# Fitting a nanobody to a DUF861 protein

The surface this nanobody covers is a patch of strands and connecting loops, bordered by a proline-rich loop and a short helix. It mixes aromatic, small and charged side chains, and belongs to the target, a DUF861 domain-containing protein from Alphaproteobacteria.

Target sequence: MSTKPVIFSKPDVELSPSPITPQWIIEGKPNARNKILSQSEDQTACTIVWDCTGGKFNWYYDFDETVHFIEGSVTIEDGHSPARTLGPGDVIFFPAGSHAVWTVHGYIRKVAFCRKVLPAPIGTLIKGLRAVKHRLSPPKGEDSLMGAN

Starting nanobody: QVQLVESGGGLVQTGDSLRLSCAASGRTFSIFAMGWFRQAPGKERELVAAIQYRSKFPYYADFAKGRFTISRDNAKNMLYLRMSSLKPEDTAVYYCAAQVTMIQSILEENFDYWGQGTQVTVSS

Predicted complex (target, then binder):
């Protein structure tokens, strides 16, 4: 059986329009673009490049998203921690179901890893099985959430 | 491979309400977002409403705000559009569409699968 090819991609690819939901925009006219670099065979995960011009907007996360910023500057507010201004080299994780306010300072570009979270009944079962296993095992000092990904 | 089948269209009078349904089948676990589009004769197809899997903040076109409600039942793989206060200008073929590509944008080109449409006709 032959192996599947490794997919190589660079983050400097040409991007296509990906307008932000108009109802999410708070200030300005942020213009967003994206490109799918790769996608898992079952379409539950992907790697994207995304950029956006200056503006302020809400973002509501339907899936887990890990972001690596590669250019520009943005301030992120999630209502739980103090606002953070992020730029090249910074990494942030947005869990599915989270909300963030983005303030893009002129321009931002990111690589993101996106993963669909299992449907609630399946995810709850997985969490329950892990919780039972923890109660039957000696304490380890670490809490694991298998379905969080 | 996602298949979409709309139902619930028909002939109604100005001011009536109507509920459209869309049944999704096939690889439905891969669906990220769903939406309703409409196309009147001689006009370009336009987005009516769209909703993501977690569905807290659906998008509505300006003409739909306050009159139309989109909802989805992920357990049944159903999408709905409740339309109220219907006007003759709402007359169109209404299409169900699904997005499996995880791009959080509601552009028509991001919707990968389409139903065959259901006719809604609103008489004056």

All structures and effects on binding here are computed estimates, not measurements. Residues are numbered sequentially along each chain, not by an antibody scheme. Each mutant is made from, and compared with, the best design so far, called the incumbent. Substitutions are always in the binder.

## Met102Gly

Q: How does Met102Gly, in CDR3, compare with the starting design?

A: It is predicted to underperform, so the start remains the incumbent. Met102 lies against the target's Thr44, Ala45, Cys46, Phe63, Cys114 and Lys116, whereas glycine only grazes Cys46 and Phe63. Hydrogen bonds to target Gln23, Trp59 and Lys116 also disappear, although one forms to the target's Tyr60 backbone. Removing the side chain probably leaves a largely nonpolar pocket unfilled.

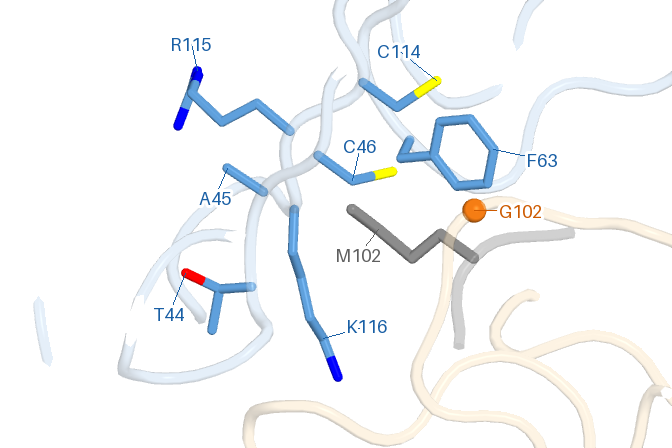
Met102Gly, with the old side chain gray, the new residue orange and target residues, including Cys46, Phe63 and Cys114, blue. Throughout, dashed lines are the polar contacts of just the one model drawn; some don't hold up in repeat predictions, and the text doesn't count them.

## Thr101Phe and Met102Tyr

Q: Is binding worse or better with Thr101Phe and Met102Tyr together in CDR3?

A: Far worse, by prediction, and the pair is dropped. Thr101 rests on target Ile36 and Met102 fills its pocket, but neither replacement can be placed reliably. Two rigid rings may be too bulky here, though neither substitution can be blamed individually.

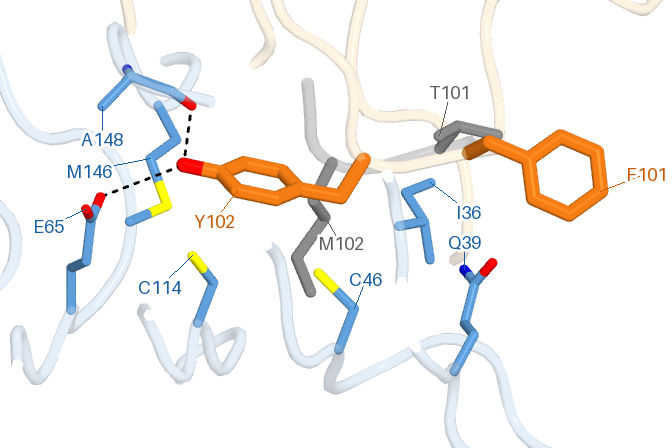
Thr101Phe and Met102Tyr, shown with target residues including Ile36, Cys46 and Cys114.

## Phe32Tyr

Q: If we swap in Phe32Tyr, in CDR1, does the binder hold on any differently?

A: Not really; the modelled hold is about the same, and the incumbent stays. Either ring sits against target Asp62 and Phe63, and the added hydroxyl gains no hydrogen bond to the target. Elsewhere, binder Gln104 trades its hydrogen bond to target Trp59 for one to Thr21.

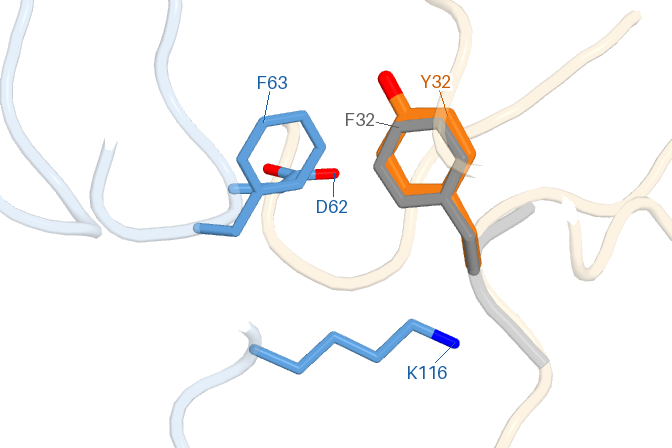
Phe32Tyr beside target Asp62, Phe63 and Lys116.

## Arg27Tyr and Met102Thr

Q: How does a mutant with Arg27Tyr in CDR1 and Met102Thr in CDR3 fare against the incumbent?

A: It is expected to fall short and is not kept. Arg27 only brushes target Glu41 and Asp42, while tyrosine hydrogen-bonds to the Asp42 backbone. Threonine, however, retains only target Phe63 and Cys114 among methionine's partners, and binder Ser30 exchanges its bond to target Lys116 for one to Gln43. An underfilled pocket would agree with the glycine result, but the two effects cannot be separated.

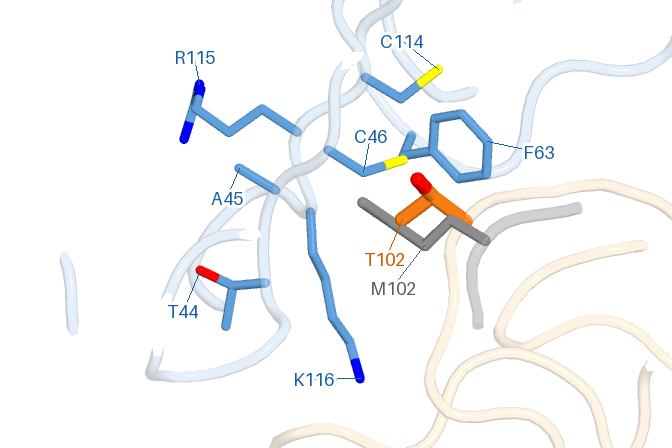
Met102Thr among target residues including Thr44, Cys46, Phe63 and Cys114.

## Ser105Asp

Q: Does Ser105Asp, in CDR3, make binding worse or better?

A: Better, as computed, and this mutant becomes the incumbent. Serine simply touches target Ser18; aspartate hydrogen-bonds to it and also reaches Pro19. Binder Met102 gains contact with target Arg115, while the Gln104 bond to target Trp59 and the Leu107 contact with target Pro17 are lost. A slightly longer hydrogen-bond acceptor seems to suit this target loop.

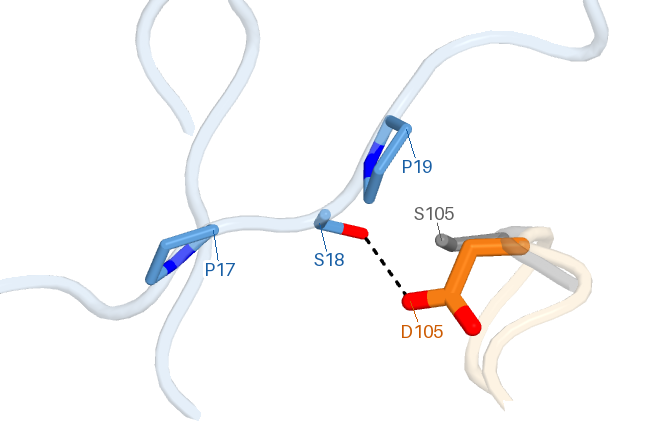
Ser105Asp next to target Pro17, Ser18 and Pro19.

## Phe29Ala

Q: With Phe29Ala in CDR1, does the binder's grip change?

A: Yes, it is predicted to loosen greatly, so Phe29 stays. The ring only skims target Thr44 and Lys116, and alanine makes a backbone hydrogen bond to Lys116, so local contacts do not explain the drop. Farther away, binder Gln52, Tyr59 and Tyr60 lose interactions with target Trp24, Thr21 and Gln23, respectively. The large side chain may support the binder's loop shape and thus its seating.

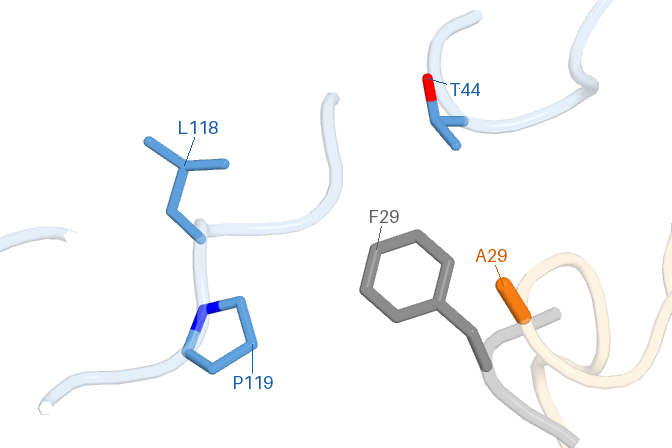
Phe29Ala with target Thr44, Leu118 and Pro119.

## Phe32Asn

Q: How does Phe32Asn, in CDR1, measure up to the incumbent?

A: It is predicted to outperform it and is carried forward with Asp105. Asparagine gives up the ring's contact with target Asp62, keeps Phe63 and adds a hydrogen bond to Lys116. Binder Phe29 also settles against target Lys116, and Gln104 against target Asp62. A compact amide probably offers the lysine a well-placed acceptor that neither phenylalanine nor tyrosine supplies.

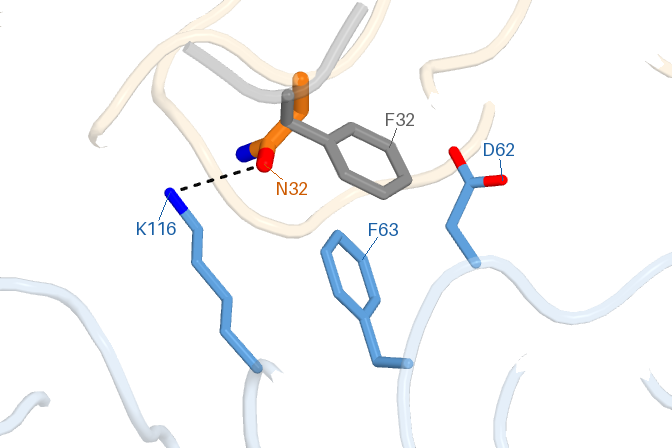
Phe32Asn beside target Asp62, Phe63 and Lys116.

## Asp105Tyr

Q: Is the target bound worse or better with Asp105Tyr in CDR3?

A: Much worse in the prediction, and Asp105 is retained. Tyrosine still hydrogen-bonds to target Ser18 and adds contacts with Trp24 and Trp59. Across the interface, however, binder Phe29 loses its packing against target Lys116 and Pro119, and Asn32 leaves target Phe63. Accommodating the ring may shift the whole binder, costing more than the new contacts return.

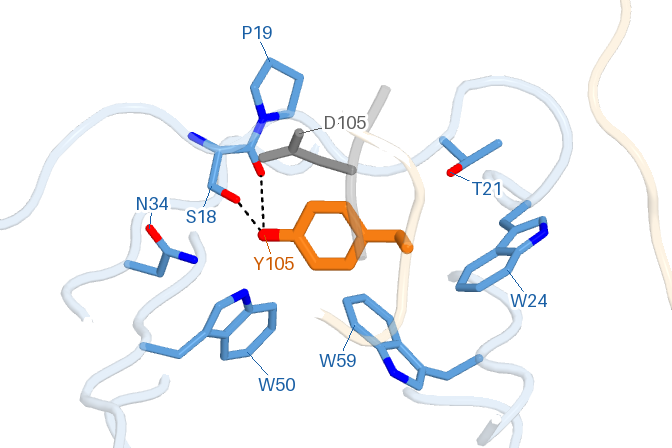
Asp105Tyr with target residues including Ser18, Trp24 and Trp59.

## Phe29Asn

Q: If Phe29Asn goes into CDR1, does the binder hold the target differently?

A: Yes, its computed hold weakens, and the incumbent stands. In this incumbent, Phe29 lies against target Thr44, Lys116 and Pro119. Asparagine preserves the backbone hydrogen bond to Lys116 but none of that packing. Together with the alanine result, this suggests a need for hydrophobic bulk.

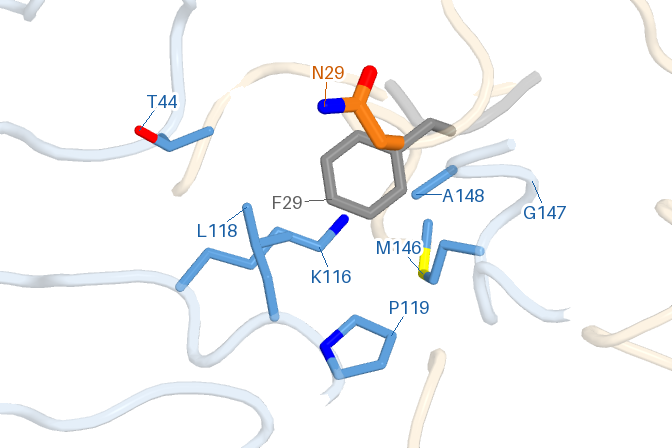
Phe29Asn with target residues including Thr44, Lys116 and Pro119.

## Gln52Gly

Q: What does Gln52Gly, in CDR2, do relative to the incumbent?

A: It is expected to do better and becomes the new incumbent. Glutamine makes only glancing contact with target Trp24 and Asp62, and glycine only with Asp62. Binder Phe57 gains a backbone hydrogen bond to target Trp24, although Phe29 loses packing against target Lys116 and Pro119. Removing a little-used side chain may let CDR2 settle more closely.

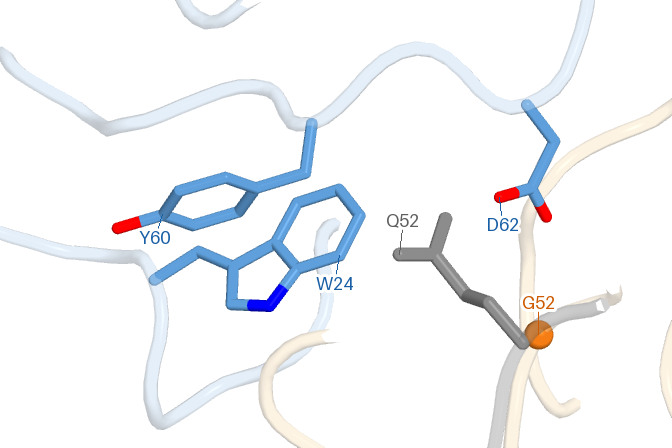
Gln52Gly near target Trp24, Tyr60 and Asp62.

## Lys56Pro and Phe57Pro

Q: Is binding worse or better when CDR2 carries Lys56Pro and Phe57Pro?

A: Better, as modelled, and both are kept. Pro56 retains lysine's contact with target Tyr60 and adds Trp24. Pro57 preserves phenylalanine's backbone hydrogen bond to target Trp24 and its contact with target Tyr60, while binder Tyr59 leaves target Thr21 and Gln23. Prolines restrict a loop and sit well against aromatic rings, which may explain the gain, but neither can be credited alone.

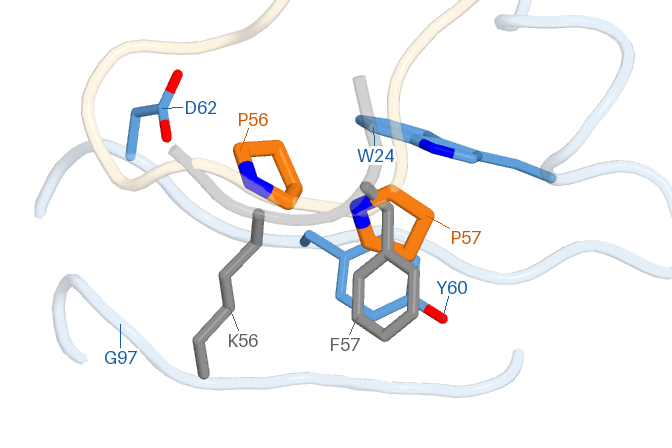
Lys56Pro and Phe57Pro with target Trp24, Tyr60, Asp62 and Gly97.

## Tyr53Trp

Q: Does swapping in Tyr53Trp, in CDR2, alter the hold on the target?

A: Not appreciably, by prediction, so Tyr53 stays. Both residues lean on target Asp62 and Lys116 and make a backbone hydrogen bond to Asp62. The larger ring finds no additional partner.

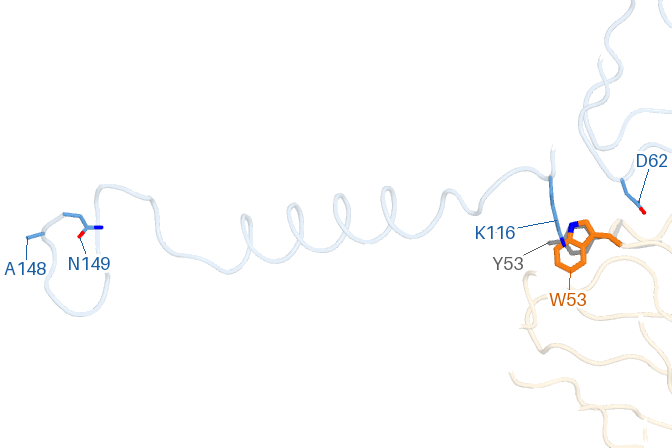
Tyr53Trp with target residues including Asp62 and Lys116.

## Asp105Asn

Q: How does Asp105Asn, in CDR3, compare with the incumbent?

A: It is predicted to roughly match it, and Asp105 remains. Asparagine touches and hydrogen-bonds to target Ser18 just as aspartate does. The negative charge therefore seems dispensable; given the tyrosine result, what probably matters is making this bond with a compact side chain.

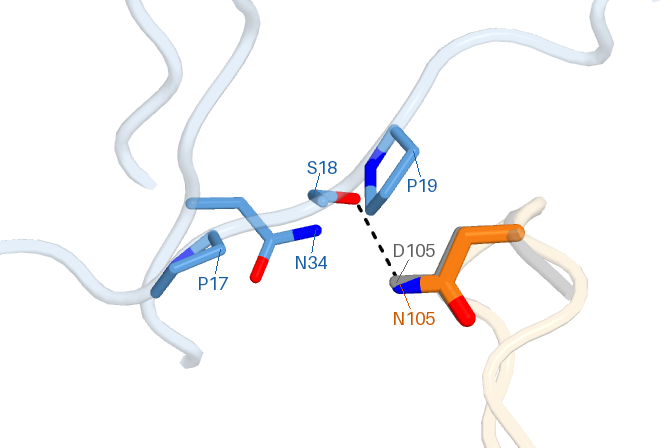
Asp105Asn with target Pro17, Ser18, Pro19 and Asn34.

## Tyr53Phe

Q: Is binding worse or better with Tyr53Phe in CDR2?

A: Neither; computed binding is essentially unchanged, and the incumbent stays. Phenylalanine keeps the backbone bond to target Asp62 and the packing against Asp62 and Lys116. The hydroxyl appears unnecessary, since all three aromatic residues behave alike.

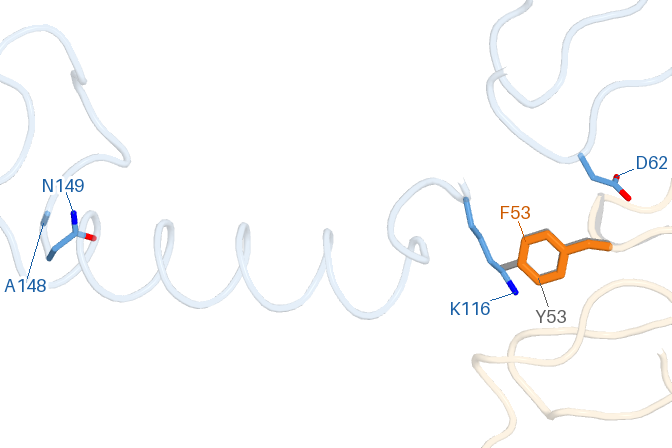
Tyr53Phe with target Asp62, Lys116, Ala148 and Asn149.

## Phe29Leu

Q: If we put Phe29Leu into CDR1, does the binder hold on any differently?

A: Not really; the expected hold is much as before, and Phe29 is retained. Both residues make the same backbone hydrogen bond to target Lys116. Alanine and asparagine make it too, so that bond cannot explain their poorer showing. Leucine may preserve the hydrophobic bulk that supports the loop, although these mutants come from different incumbents.

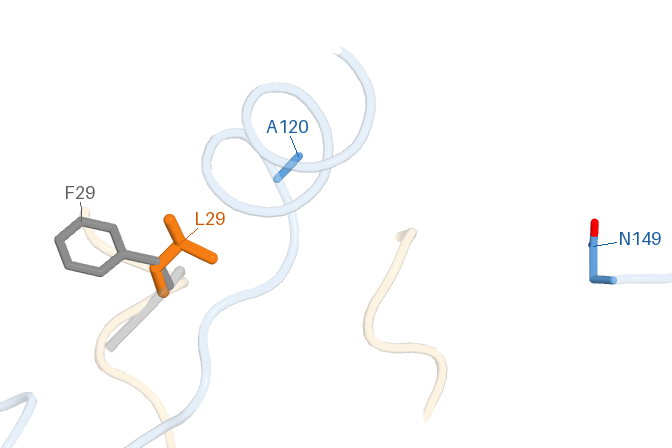
Phe29Leu with target Ala120 and Asn149.

## Ser105Asp, Phe32Asn, Gln52Gly, Lys56Pro and Phe57Pro

The best design overall combines these five substitutions. It is predicted to bind far better than the start, and its interface is modelled with confidence.

Final nanobody: QVQLVESGGGLVQTGDSLRLSCAASGRTFSINAMGWFRQAPGKERELVAAIGYRSPPPYYADFAKGRFTISRDNAKNMLYLRMSSLKPEDTAVYYCAAQVTMIQDILEENFDYWGQGTQVTVSS

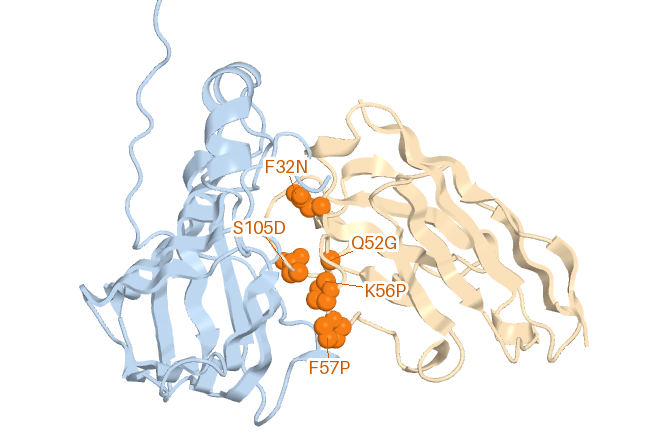
The whole final complex, with the target pale blue, the binder pale orange and the side chains that differ from the start as orange spheres.

## What this target wants

In CDR3, the predictions favor a long, flexible, nonpolar methionine at binder position 102, filling the pocket around target Cys46, Phe63 and Cys114. Position 105 does best with a compact acceptor, aspartate or asparagine, for target Ser18.

In CDR1, they favor asparagine at 32 to bond with target Lys116, and a sizeable hydrophobic residue, phenylalanine or leucine, at 29. In CDR2, they favor glycine at 52 and the proline pair at 56 and 57 beside target Trp24 and Tyr60. Any of the three aromatics serves at 53, against target Asp62 and Lys116.

The predictions argue against emptying the pocket at 102, placing a small or polar residue at 29, or putting bulky rings at 105 or at 101 and 102 together.